The target is a DUF5655 domain-containing protein from the Terrabacteria group.

Target sequence: MERRDDELERFFARDPLMLPIYRVLEDRILEEIGADVLIRVQETQITFSDRRVFGCASLPIRRKRDWPRHCLMVTFGLAHRVDAPRIAVATEPYPNRWTHHVLVERPDEIDDELMAWMREAHAFALSKGGAGRPSA

Starting nanobody, numbered sequentially along the chain: QVQLVESGGGLVQPGGSLRLSCAASGFDIRKDFMTWVRQAPGKGPEWIAVIFKSDKTARTDSTKGRFTISRDNAKNTLYLQMTSLKPEDTALYYCAKFSGRRTWREYRGPGTQVTVSS

All structures and outcomes here are computed, with no laboratory measurement behind them.

## Variant 1: F52M

Predicted binding after F52M is about level with that of the starting design, which remains the running best. In the binder's CDR2, Phe52 lies against target Glu9, Pro16 and Leu19. Methionine keeps Glu9 and Pro16 but gives up Leu19, suggesting that a flexible hydrophobic chain can stand in for the ring.

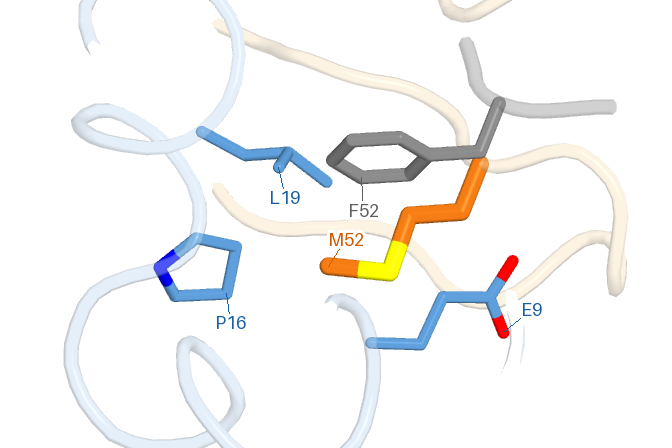
F52M is shown with the old side chain in gray, the new one in orange, and target Glu9, Pro16 and Leu19 in blue. Each close-up shows one of several predicted models, with close polar atoms joined by dashes; only those that persist from model to model count as bonds in the text.

## Variant 2: F33V

For F33V, the prediction is, in a word, worse. Phe33 of CDR1 rests against target Arg23, whereas the valine variant cannot be placed reliably on the target. A short, branched side chain probably cannot supply the ring's reach and flat surface, and Phe33 stays.

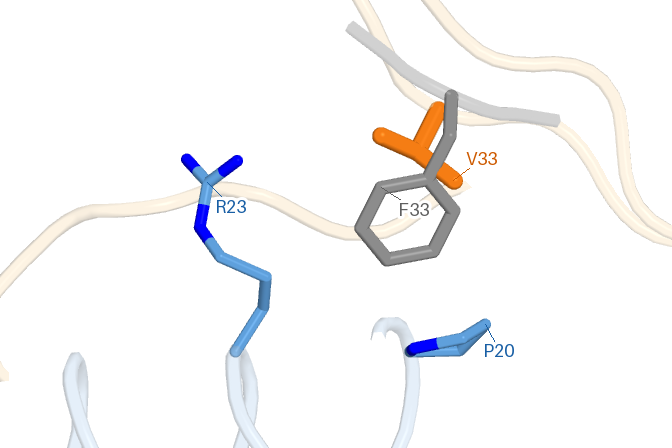
F33V is superimposed on the earlier design's pose, beside target Pro20 and Arg23.

## Variant 3: R105H

Given R105H, the variant is expected to bind about as well as the running best. Neither arginine nor histidine at this CDR3 position makes a persistent contact with the target, which may explain the tolerance. The mutation is not carried forward.

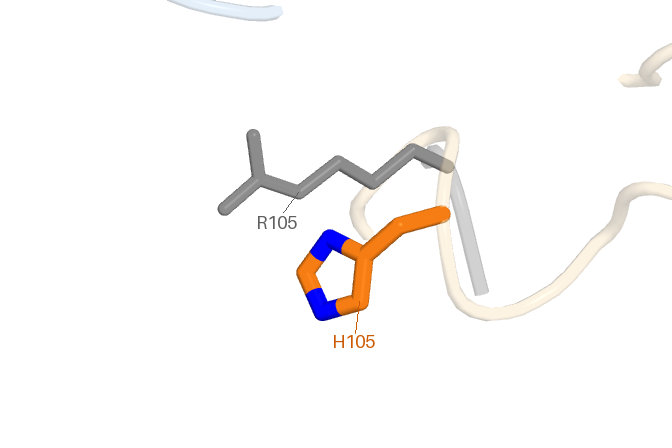
R105H is shown with the old binder superimposed on the new pose and no target residue near enough to draw.

## Variant 4: F33Y

F33Y weakens predicted affinity and is discarded. Phenylalanine contacts target Arg23, but tyrosine yields no dependable model of the complex, so its contacts are unknown. Tyrosine adds only a hydroxyl, so together with valine it suggests that this site needs a ring without extra length or polarity at its tip.

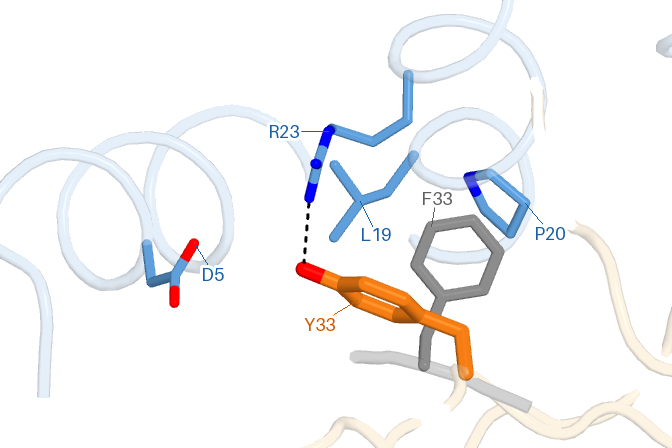
F33Y is shown with target Asp5, Leu19, Pro20 and Arg23.

## Variant 5: F52I

F52I in CDR2 has a roughly neutral influence on modelled binding, and Phe52 is retained. Isoleucine still touches target Glu9 but loses Pro16 and Leu19. As with methionine, the broader coverage of the ring appears dispensable in this design.

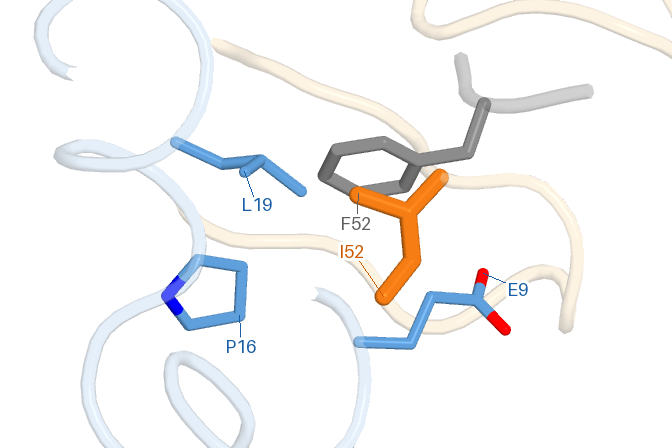
F52I is shown with target Glu9, Pro16 and Leu19.

## Variant 6: R101G

The computed effect of R101G is favorable, and this variant becomes the running best. Arg101 of CDR3 has no lasting target contact, whereas the Gly101 backbone forms a hydrogen bond to target Asp27. Removing the side chain may give the loop the room or flexibility to approach this helix.

The binder also repositions. Its framework Trp47 moves from target Pro107 to Pro16 and Leu17, its Val50 leaves Leu17, and its Phe52 leaves Pro16. The gain comes despite binder Lys56 approaching the similarly charged target Arg10.

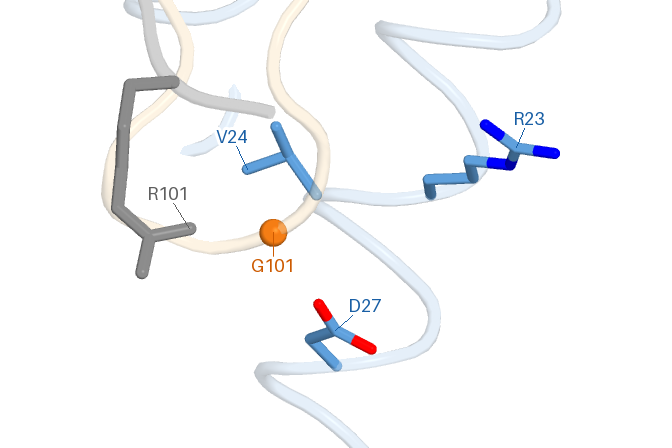
R101G is shown with target Arg23, Val24 and Asp27, the old binder superimposed on the new pose.

## Variant 7: F98L

Binding after F98L is predicted to be worse than that of the running best, so Phe98 stays. In the current pose, this CDR3 ring covers target Leu17 and Pro20, while leucine reaches only Pro20. The binder shifts, returning its Trp47 from target Pro16 to Pro107. The larger ring probably helps hold the pose by spanning this nonpolar patch.

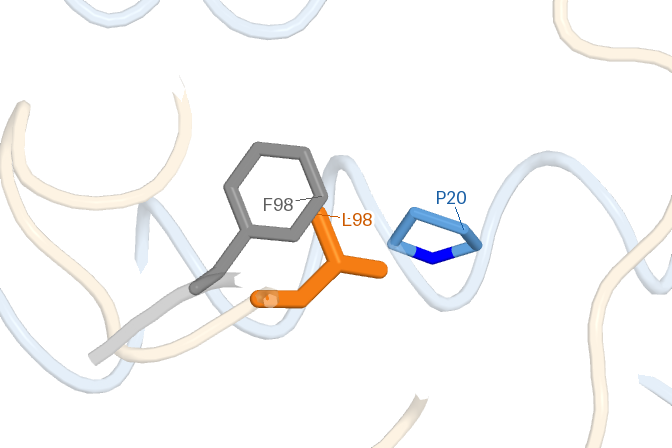
F98L is shown with target Pro20, the old binder superimposed on the new pose.

## Variant 8: K53R

For K53R, the predicted verdict is much worse, and the mutation is dropped. Lys53 of CDR2 forms a salt bridge with target Asp5, which arginine preserves while also touching Glu2. Elsewhere, binder Phe52 gains target Leu19, but binder Phe98 loses Leu17 and binder Arg102 loses its salt bridge to Glu31. These losses may contribute, since the local contacts do not explain so large a decline.

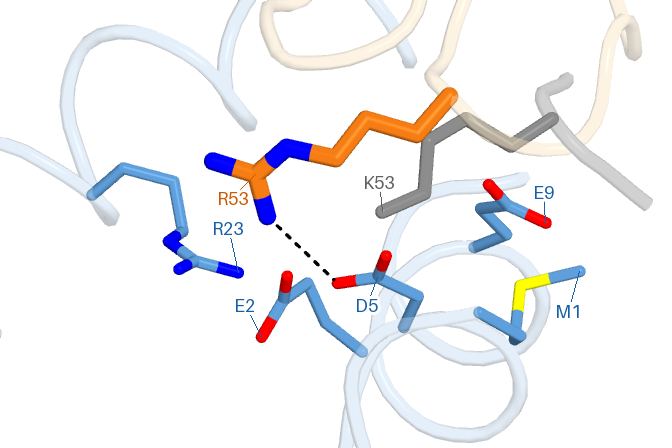
K53R is shown with target Met1, Glu2, Asp5, Glu9 and Arg23.

## Variant 9: F33V in the Gly101 background

Given F33V, the variant is expected to fall far short of the running best and is set aside. Phe33 now sits against target Leu19 and Pro20, and valine again leaves the binder's placement uncertain. The ring thus appears important in both poses, even though its partners differ.

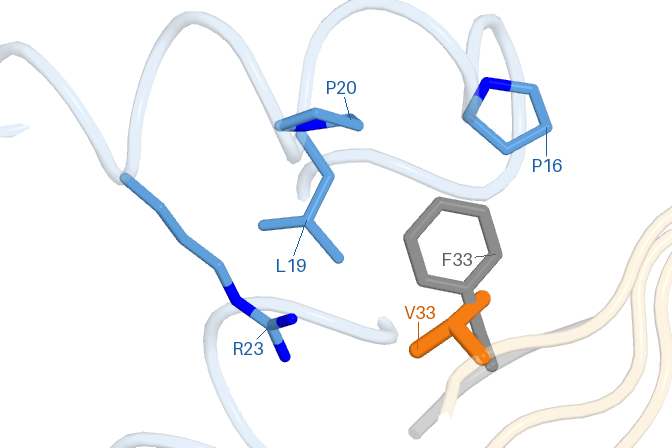
F33V is superimposed on the earlier design's pose, beside target Pro16, Leu19, Pro20 and Arg23.

## Variant 10: D32Y

D32Y lowers computed affinity and is not kept. Asp32 of CDR1 forms a salt bridge with target Arg23, whereas tyrosine finds no stable partner. The pose changes, with binder Trp47 returning to target Pro107 and binder Ala58 moving from Ala13 to Pro16. Loss of the charge pairing is a likely cause.

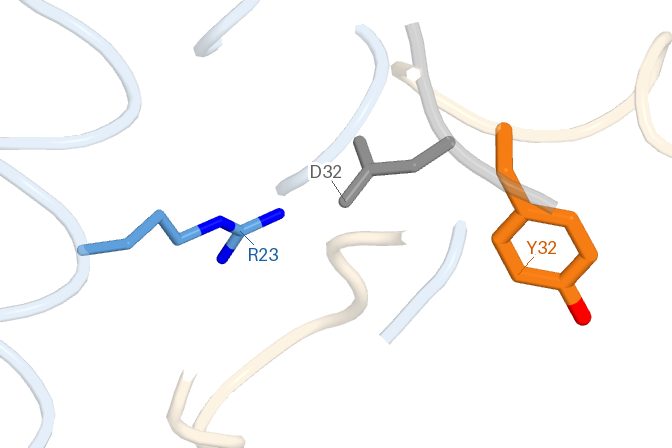
D32Y is shown with target Arg23.

## Variant 11: R102E

R102E in CDR3 strongly disfavors predicted binding, so Arg102 remains. The arginine forms salt bridges with target Glu31 and Glu32 and lies against target Arg28 despite their shared positive charge. With glutamate, no binding arrangement is modelled with confidence. The charge reversal plausibly turns attraction to the acidic patch into repulsion.

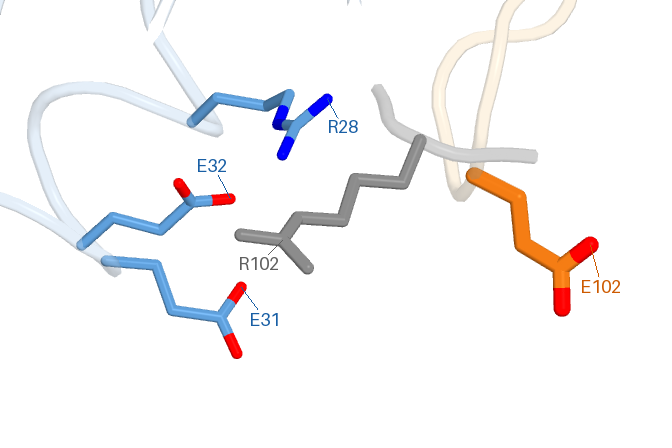
R102E is superimposed on the earlier design's pose, beside target Arg28, Glu31 and Glu32.

## Variant 12: G101V

The modelled effect of G101V is highly unfavorable, and glycine is retained. The backbone hydrogen bond to target Asp27 disappears, and valine makes no consistent contact in its place. The binder shifts, with its Trp47 back on target Pro107 and its Val50 on Leu17, as when position 101 is arginine. Both alternatives to glycine suggest that a sizeable side chain here hinders the backbone's approach.

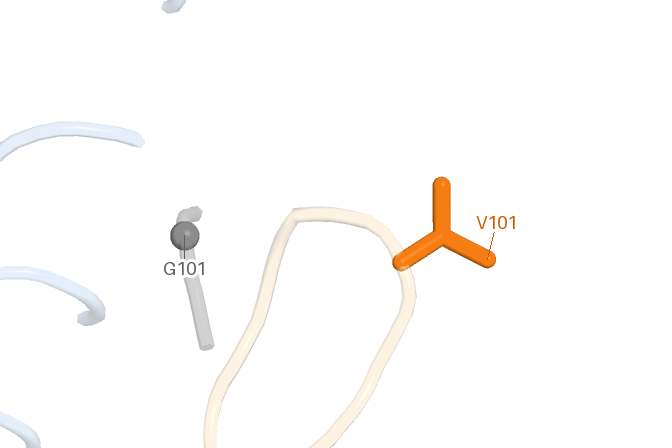
G101V is shown with the old binder superimposed on the new pose and no target residue within drawing distance.

## Variant 13: A58L

Binding after A58L is predicted to be far weaker than that of the running best, which is left unchanged. Ala58 of CDR2 sits against target Ala13, while the leucine variant has no well-defined position on the target. Contact between alanines implies a close fit, which leucine probably overfills.

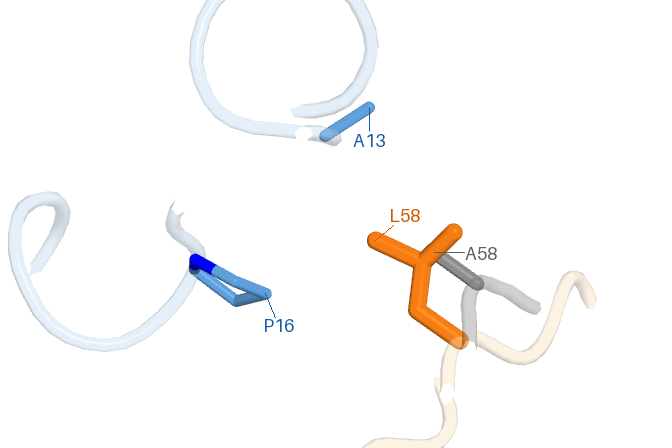
A58L is shown with target Ala13 and Pro16.

## Variant 14: W104M

For W104M, the one-word prediction is worse, and the mutation is not adopted. Trp104 of CDR3 contacts target Val24 and Pro107. Methionine keeps Val24 but trades Pro107 for Asp27, and as the binder shifts, its Trp47 leaves target Pro16 and its Ala58 leaves Ala13. A flexible chain may brace this region less well than a rigid aromatic one.

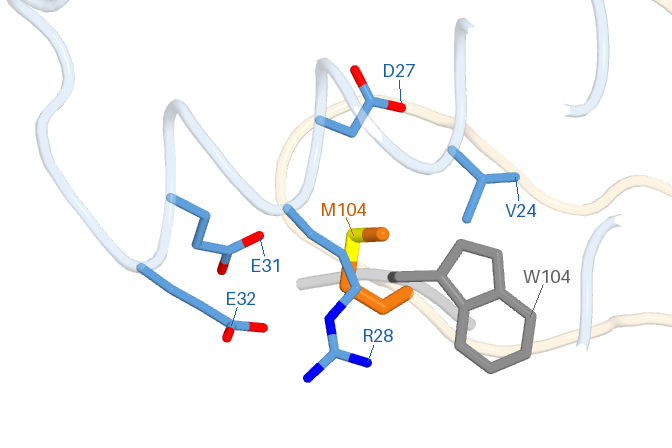
W104M is shown with target Val24, Asp27, Arg28, Glu31 and Glu32, the old binder superimposed on the new pose.

## Variant 15: W104Y

Given W104Y, the variant is expected to surpass the running best in binding by a wide margin, and it takes its place. Tyrosine keeps the contact with target Pro107 and exchanges Val24 for Pro20, while binder Phe52 gains target Ala13. Alongside the methionine result, this suggests that the site suits an aromatic side chain, with tyrosine's smaller ring fitting better than tryptophan's.

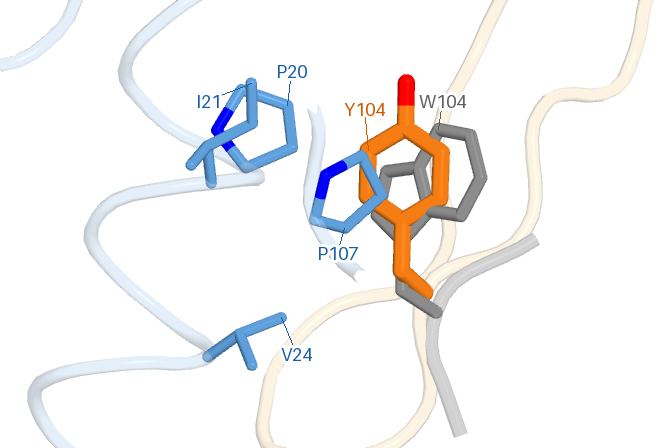
W104Y is shown with target Pro20, Ile21, Val24 and Pro107.

## Final design

The best design overall carries R101G and W104Y. It is predicted to bind far better than the starting nanobody, and its interface is modelled with confidence.

Final sequence: QVQLVESGGGLVQPGGSLRLSCAASGFDIRKDFMTWVRQAPGKGPEWIAVIFKSDKTARTDSTKGRFTISRDNAKNTLYLQMTSLKPEDTALYYCAKFSGGRTYREYRGPGTQVTVSS

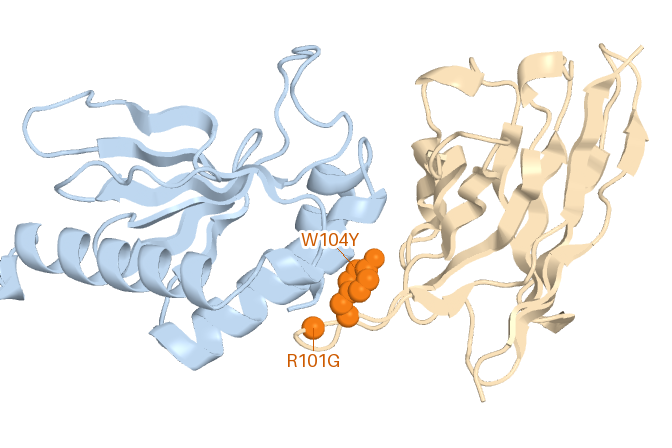
The whole final complex is shown with the target in pale blue, the binder in pale orange, and the R101G and W104Y sites as orange spheres.

## What the predictions favor

The predictions favor aromatic coverage of the target's nonpolar helical surface. Binder Phe33 covers target Leu19 and Pro20, Phe98 covers Leu17 and Pro20, and Tyr104 spans Pro20 and Pro107. Binder Trp47 and Val50, neither of them mutated, extend the packing around target Pro16. Binder position 52 is more permissive, accepting methionine or isoleucine in the starting design.

Around this core, the models favor complementary charges, pairing binder Asp32, Lys53 and Arg102 with target Arg23, Asp5 and Glu31, respectively. Binder Ser54 and the Lys53 backbone add hydrogen bonds to target Glu9. Small residues are preferred at binder positions 58 (alanine) and 101 (glycine). In the final model, the backbone hydrogen bond to target Asp27 comes from binder Arg102, so Gly101 may matter mainly for the shape of the loop.

In the binder, the predictions argue against added bulk at 58 or 101, valine or tyrosine at 33, nonaromatic replacements at 98 or 104, removing the charge at 32, reversing it at 102, and even the charge-preserving exchange of lysine for arginine at 53.